The target is glycerol-3-phosphate dehydrogenase from Listeria, possibly a single domain of it: MVQKNIDAFIEKKAKEGNNRFGWSLAEGRELAKRYGSNIDHVFTYAQEHKENGTSSLPNSLYAQLHYAIYQEAVIHPVDFLLRRTGYLLFDMPYLLEWKEEVIEDMNNLFQWDAQTKEQLIAELQTQIDDAREPADWH

The starting antibody Fv, numbered sequentially along each chain: VH: QVQLVQSGAEVQKPGASVKVSCKASGYSFTDYFINWVRQATGQGLEWMGWMYLEKGYKGYAQKFQGRVTLTRNTSISTAYMELTSLRSEDTAVYYCATTDLEPEGGFFYFFYWGQGTLVTVSS VL: DIQLTQSPSSLSASVGDSVTITCRASQGFTLHLAWYQQRPGKVPEVLIYAADILESGVPSRFSGSGSGTDFTLTISSLQPEDVATYYCQKVVIMPGTFGQGTRLEIK

Backbone model:
Amino acid sequence: MVQKNIDAFIEKKAKEGNNRFGWSLAEGRELAKRYGSNIDHVFTYAQEHKENGTSSLPNSLYAQLHYAIYQEAVIHPVDFLLRRTGYLLFDMPYLLEWKEEVIEDMNNLFQWDAQTKEQLIAELQTQIDDAREPADWH
Amino acid sequence: QVQLVQSGAEVQKPGASVKVSCKASGYSFTDYFINWVRQATGQGLEWMGWMYLEKGYKGYAQKFQGRVTLTRNTSISTAYMELTSLRSEDTAVYYCATTDLEPEGGFFYFFYWGQGTLVTVSS
Amino acid sequence: DIQLTQSPSSLSASVGDSVTITCRASQGFTLHLAWYQQRPGKVPEVLIYAADILESGVPSRFSGSGSGTDFTLTISSLQPEDVATYYCQKVVIMPGTFGQGTRLEIK
């Protein structure tokens, strides 16, 4: 009974994401699982991007990034890409494709000075490098 | 609980520089985002920039890019704002202010303000 | 970037009146707007954040509303201590954009 209600919620929200923003149903289900009832706040940022966005990020990635910044006080790119979304662990190709646009969108919001931007990029790169290194046998 | 105490009033000539200090006190003061806001006499509030005191991350309003420098000394929990190439229109009260990290997006709102530092630029 | 224009720039009202101050953004945003009160000779203090949430200790006669480009601060049953300048602030990019202020006086 509880599992059936969770599945119905996920399917309803996946259909909403598809109808309103063109998200694939698979991605919509993943985001519904990730955000639970907070997905309605993610939809708000998706709508902002659709209506007013100048960012070249995919709509769902923009929505998640802005949700993380404004609702969860994320200030580090690595917090978003590893800790909030998990892309660093579970979809490195997607991270590598979009990381530069994520950084630029965050910089437009935070207006980092050059030193701050370099420090935050280096933090992300360290985590990328650590995740890509082969296991060492000693 | 959080207090921000600023350095005293300054008088400077056009072309000079000024450096205002803002000392934070309270048990969690290293987690604060110190912002700088100025207010010319009889005018509104104008945001200048921000610094995350613990890590030294910072950003500037575009209007002040190239003239403002934010620094800190973490051992005494003090942030500094230096404004260079002063003009008469830089005459204002300069505030430091901090955000509360507890509310939803709390680092975006100024819950604690310093007492202000009057900087007068005159020839 | 986004500009905030407040209306009116000043107003005068009687104790007990209901007053409304508006803040209009140059383009829409779905994110946070804050209202600050600056009493004469004092530093600013936050009244309302996230457009409609009252800061702890703020009297319930203050309320905020709005979304998109149009936001309002309402003071129902104006009191003598409400003499102040009121500022809106956009919080989309780091908290830096303030409205030009609205000066409120009691007749």

All structures and effects described here are computed predictions, and none has been measured in an experiment.

## Step 1: Lysine in CDR-H2

Q: Heavy-chain Lys58 forms a salt bridge with target Asp113 and hydrogen bonds with Asp113, Gln115 and Thr116. What does Lys58His do?

A: It causes a large predicted loss, and the variant cannot be placed reliably on the target. Histidine, shorter and mostly uncharged, probably cannot maintain the salt bridge, and its ring may fit poorly.

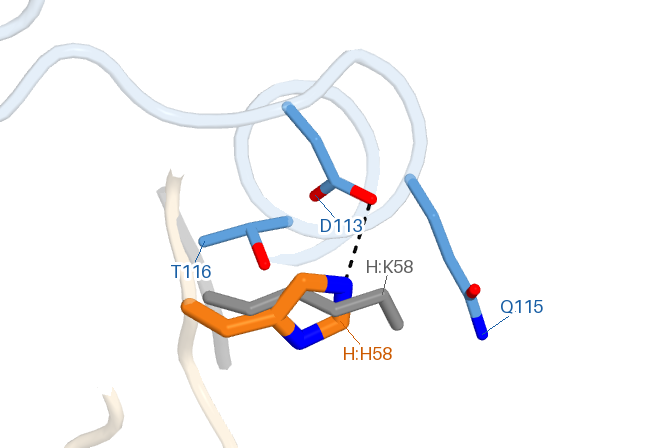
Heavy-chain Lys58His (old side chain gray, new orange) with target Asp113, Gln115 and Thr116 (blue). These views use one predicted model apiece and draw its polar contacts as dashes; a bond that most other predictions lack is treated as absent in the text.

## Step 2: Three aromatic residues

Q: Heavy-chain Trp50 lies against target Phe110 and Trp112 and hydrogen-bonds to the Phe110 backbone. Heavy-chain Phe108 and light-chain His32 contact target Tyr70. How do heavy-chain Trp50Ile and Phe108Tyr fare with light-chain His32Val?

A: They are predicted to be strongly deleterious, leaving the binding mode uncertain. Isoleucine lacks tryptophan's broad face and hydrogen-bond donor, but any of the mutations could be responsible.

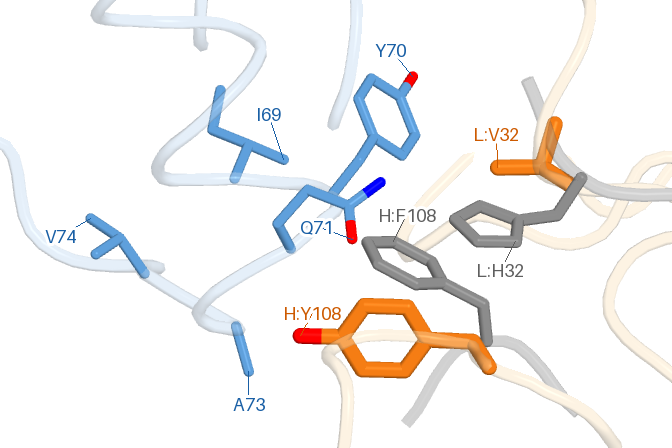
Heavy-chain Phe108Tyr and light-chain His32Val, overlaid on the template's pose near target Ile69, Tyr70 and Gln71.

## Step 3: Both CDR3 loops

Q: Heavy-chain Phe107 rests on target Ala73, Ile75 and Phe110, while light-chain Ile93 grazes Phe110. What follows from heavy-chain Phe107Ile plus light-chain Ile93Pro?

A: The pair brings a predicted gain and becomes the template. Ile107 makes only light contact, but Pro93 meets target Leu109. Heavy-chain Phe108 reaches target Phe110, and heavy-chain Glu104 reaches Gln71. Proline may steady its loop while isoleucine makes room for neighbors, though their contributions cannot be separated.

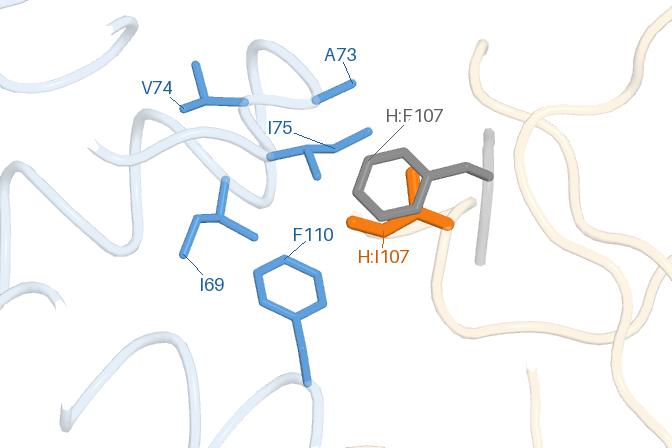
Heavy-chain Phe107Ile with target Ile69, Ala73, Ile75 and Phe110.

## Step 4: Around target Tyr70

Q: Heavy-chain Phe108 now contacts target Ile69, Tyr70 and Phe110, and light-chain His32 contacts Tyr70. What about heavy-chain Phe108Tyr with light-chain His32Asn?

A: The result is a predicted loss. Tyr108 only brushes target Ala73 and Ile75, and Asn32 makes no lasting contact. Despite new contacts elsewhere, the added polarity may suit this largely hydrophobic patch poorly.

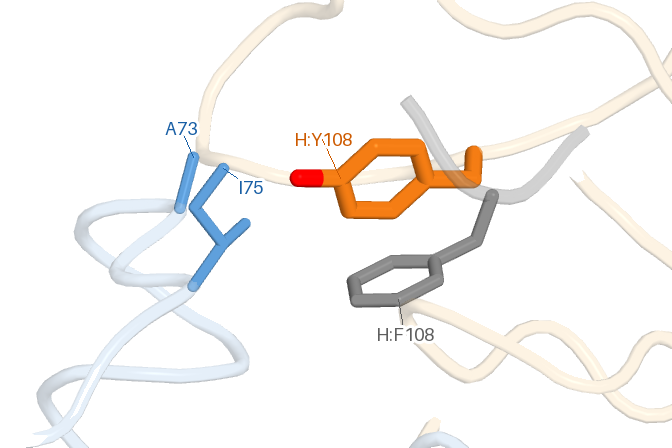
Heavy-chain Phe108Tyr near target Ala73 and Ile75, with the template overlaid on the variant's pose.

## Step 5: Position 57 in CDR-H2

Q: Heavy-chain Tyr57 touches target Ile75, His76, Trp112, Thr116, Gln119 and Leu120, and hydrogen-bonds to His76 and Glu123. What is the effect of Tyr57Gly?

A: It is predicted to be deleterious. Glycine keeps just a faint contact with Thr116, and heavy-chain Lys58 loses its bond to target Gln115. The ring and hydroxyl probably tie the target's loops and adjacent helix to the antibody.

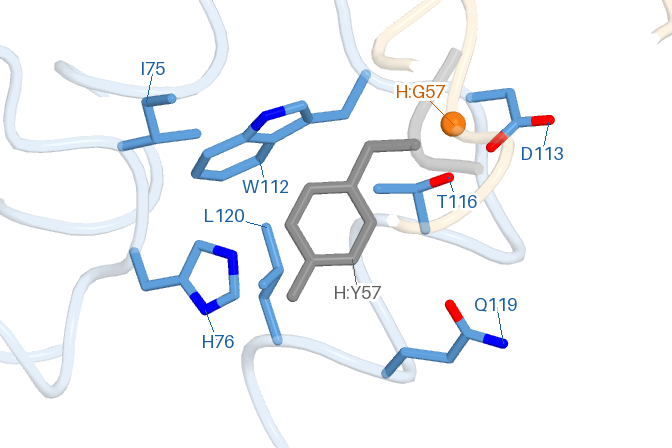
Heavy-chain Tyr57Gly with target Ile75, His76, Trp112, Thr116, Gln119 and Leu120.

## Step 6: Histidine in CDR-L1

Q: Light-chain His32 sits against target Tyr70. What does His32Asn do alone?

A: A loss is predicted. Asn32 hardly reaches Tyr70, and heavy-chain Phe108 lets go of target Ile69 and Tyr70, although light-chain Pro93 picks up Tyr70. In this template, the histidine ring seems to help organize the surrounding packing.

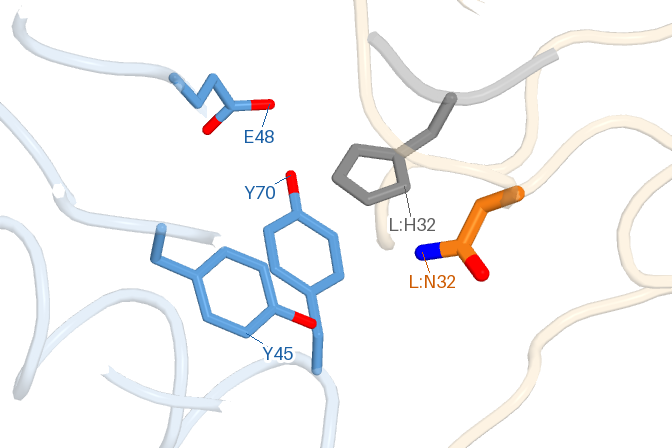
Light-chain His32Asn with target Tyr45, Glu48 and Tyr70.

## Step 7: Glycine in CDR-H2

Q: Heavy-chain Gly59 lightly touches target Gln111, Trp112 and Asp113. How does Gly59Leu fare?

A: The predicted loss is large, and no dependable binding mode emerges. The chains run close enough here for backbone hydrogen bonds, so a bulky side chain probably forces them apart.

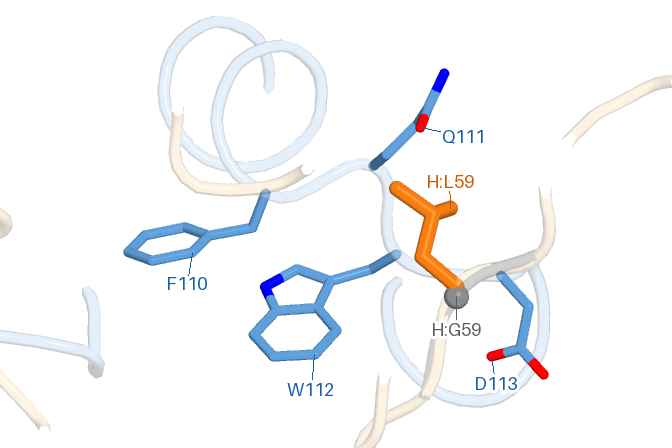
Heavy-chain Gly59Leu, overlaid on the template's pose beside target Phe110, Gln111, Trp112 and Asp113.

## Step 8: CDR-H3 and CDR-L1

Q: Heavy-chain Phe108 contacts target Ile69, Tyr70 and Phe110, and light-chain Leu31 contacts target Glu48. What comes of heavy-chain Phe108Leu with light-chain Leu31Arg?

A: Together they are predicted to be deleterious. Arg31 forms a salt bridge with Glu48, but Leu108 loses its hold and the antibody shifts. Heavy-chain Tyr57 and Lys58 lose their bonds to target His76 and Gln115, respectively. The new charge pair apparently cannot offset these disruptions.

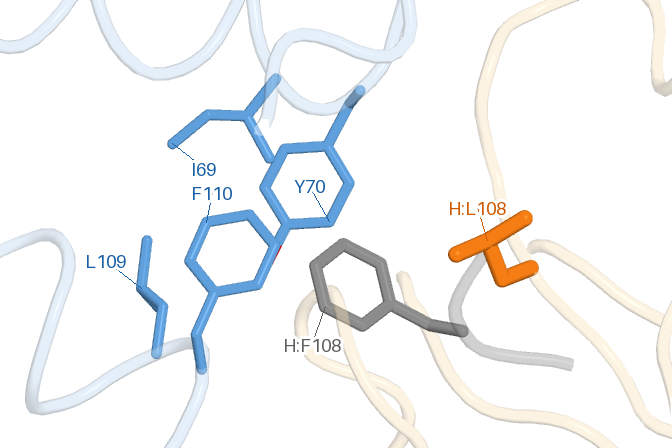
Heavy-chain Phe108Leu with target Ile69, Tyr70, Leu109 and Phe110.

## Step 9: CDR-H2 and CDR-L1

Q: Heavy-chain Gly59 skirts target Gln111 to Asp113, while light-chain Gly28 and Phe29 have no regular target partners. What happens with heavy-chain Gly59Tyr and light-chain Gly28His and Phe29Glu?

A: This combination gives a large predicted loss and an unreliable model of the complex. Crowding at position 59 would agree with step 7, but the light-chain mutations could also distort their loop.

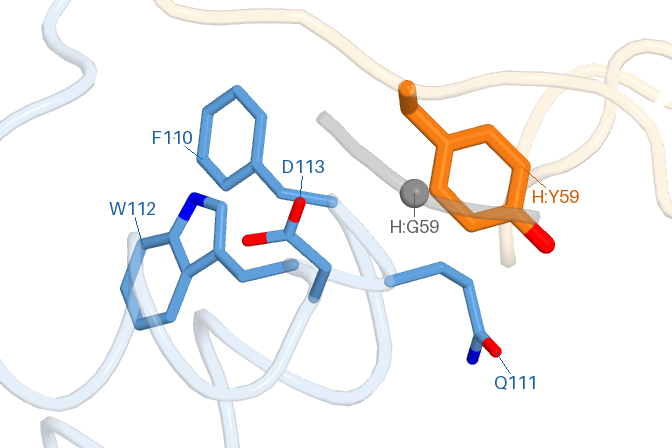
Heavy-chain Gly59Tyr with target Phe110, Gln111, Trp112 and Asp113.

## Step 10: A pair in CDR-H2

Q: Heavy-chain Tyr52 leans on target Ile75, and heavy-chain Lys58 bonds with target Asp113, Gln115 and Thr116. What do Tyr52Leu and Lys58Gln do together?

A: They produce a predicted loss. Leu52 still meets Ile75 and Gln58 keeps the backbone hydrogen bonds, but the salt bridge and the Gln115 bond disappear. The missing charge is a plausible cause, as in step 1, though Tyr52Leu may contribute.

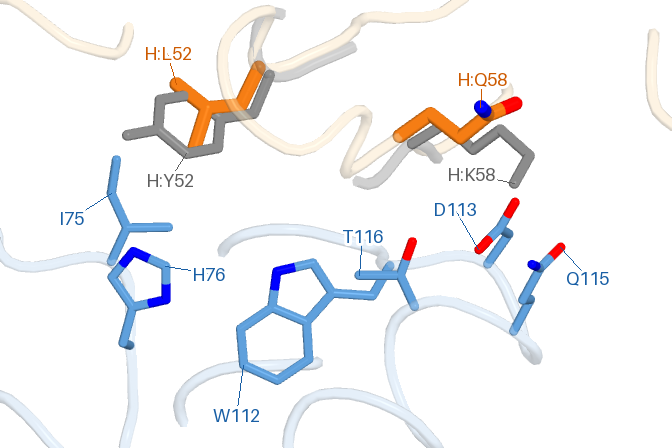
Heavy-chain Lys58Gln and Tyr52Leu with target Ile75, His76, Asp113, Gln115 and Thr116.

## Step 11: Position 52 in CDR-H2

Q: Heavy-chain Tyr52 covers target Ile75. What about Tyr52Asp?

A: The mutation is predicted to be deleterious. Asp52 makes no sustained contact, and heavy-chain Tyr57 and Lys58 again lose their bonds to target His76 and Gln115. A short, charged side chain is probably a poor partner for isoleucine.

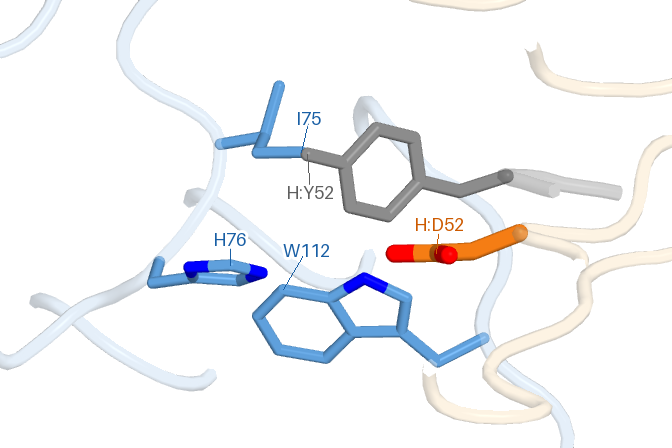
Heavy-chain Tyr52Asp with target Ile75, His76 and Trp112.

## Step 12: Positions 57 and 29

Q: Heavy-chain Tyr57 spans target residues including His76, Trp112 and Leu120, whereas light-chain Phe29 has no stable target contact. How do heavy-chain Tyr57Lys and light-chain Phe29Trp fare?

A: A large loss is predicted, with the antibody's placement left uncertain. Lysine removes the ring and may put a charge among hydrophobic residues, but an effect of Trp29 cannot be excluded.

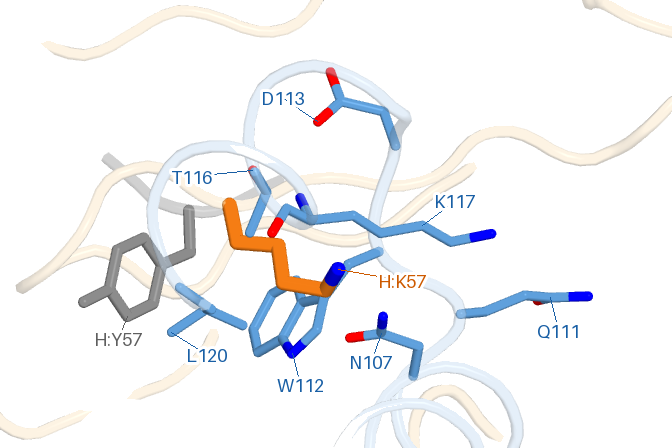
Heavy-chain Tyr57Lys, overlaid on the template's pose near target Trp112, Thr116, Lys117 and Leu120.

## Step 13: Methionine in CDR-L3

Q: Light-chain Met94 contacts target Leu109 and Phe110 and shares a backbone hydrogen bond with Leu109. What does Met94Ala do?

A: It is predicted to be beneficial, and this variant becomes the template. Ala94 keeps the backbone bond and the Phe110 contact, and now touches and hydrogen-bonds to target Gln111. Heavy-chain Phe33 also reaches Phe110. The smaller side chain probably lets the loop settle closer.

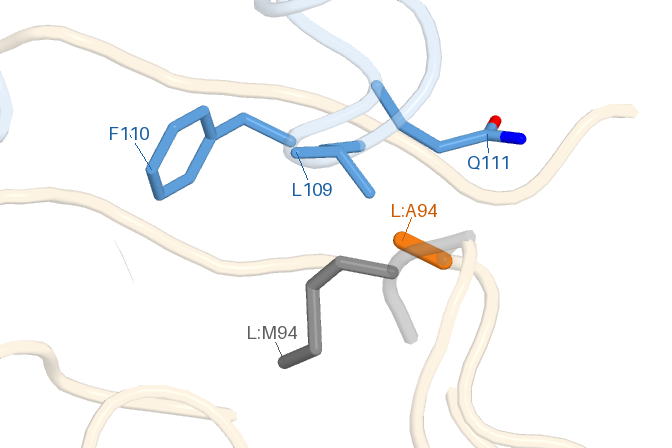
Light-chain Met94Ala with target Leu109, Phe110 and Gln111.

## Step 14: Three light-chain positions

Q: Light-chain Thr30 grazes target Glu48 and Asn52, while light-chain His32 and Val92 contact target Tyr70. What follows from Thr30Ile, His32Asn and Val92Leu?

A: The set yields a predicted gain and is kept. Leu92 reaches across target Tyr70, Leu109 and Phe110, and light-chain Leu31 also meets Tyr70. Ile30 and Asn32 make little or no contact, and CDR-H3 gives up some of its own. The longer leucine may compensate for His32Asn, which alone was a predicted loss in step 6, but no variant isolates its effect.

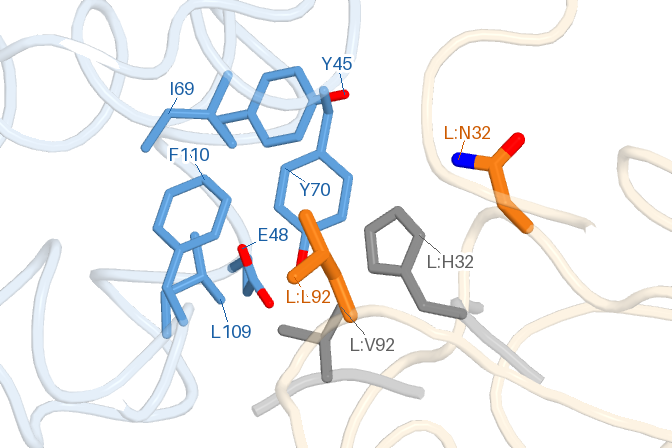
Light-chain Val92Leu and His32Asn with target Tyr45, Tyr70, Leu109 and Phe110.

## What the target wants

The best design comes from step 14 and shows a large predicted gain over the start, with a confidently modelled interface. It carries heavy-chain Phe107Ile and light-chain Thr30Ile, His32Asn, Val92Leu, Ile93Pro and Met94Ala.

Its sequence is: VH: QVQLVQSGAEVQKPGASVKVSCKASGYSFTDYFINWVRQATGQGLEWMGWMYLEKGYKGYAQKFQGRVTLTRNTSISTAYMELTSLRSEDTAVYYCATTDLEPEGGIFYFFYWGQGTLVTVSS VL: DIQLTQSPSSLSASVGDSVTITCRASQGFILNLAWYQQRPGKVPEVLIYAADILESGVPSRFSGSGSGTDFTLTISSLQPEDVATYYCQKVLPAPGTFGQGTRLEIK

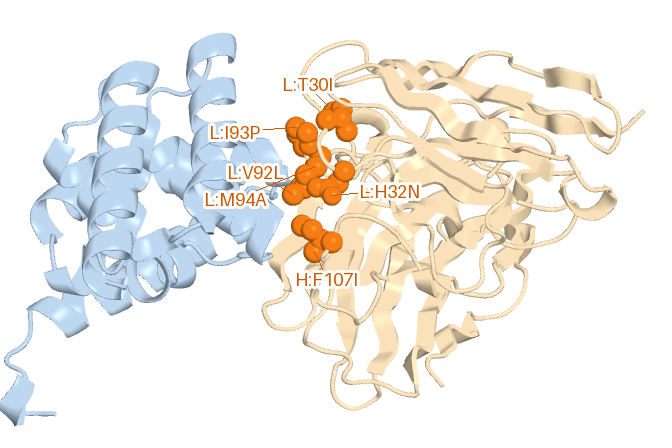
The final complex, with the target pale blue, the antibody pale orange and mutated side chains as orange spheres.

The predictions favor an intact CDR-H2. Heavy-chain Tyr57 supplies a ring and hydroxyl near target His76, Leu120 and Glu123, Lys58 a positive charge for target Asp113, and Gly59 room for close approach. Heavy-chain Phe33, Trp50 and Tyr52 offer aromatic surfaces to the patch formed by target Ile75, Phe110 and Trp112.

Around target Tyr70, Leu109 and Phe110, the models favor nonpolar side chains: heavy-chain Ile107 and Phe108, and light-chain Leu92 and Pro93, although these were changed only in combinations. Light-chain position 94 does better with small alanine than with methionine.

The predictions argue against bulk at heavy-chain position 59, an acid at 52, removing the ring at 57 or the charge at 58, and trading hydrophobic packing for a peripheral salt bridge.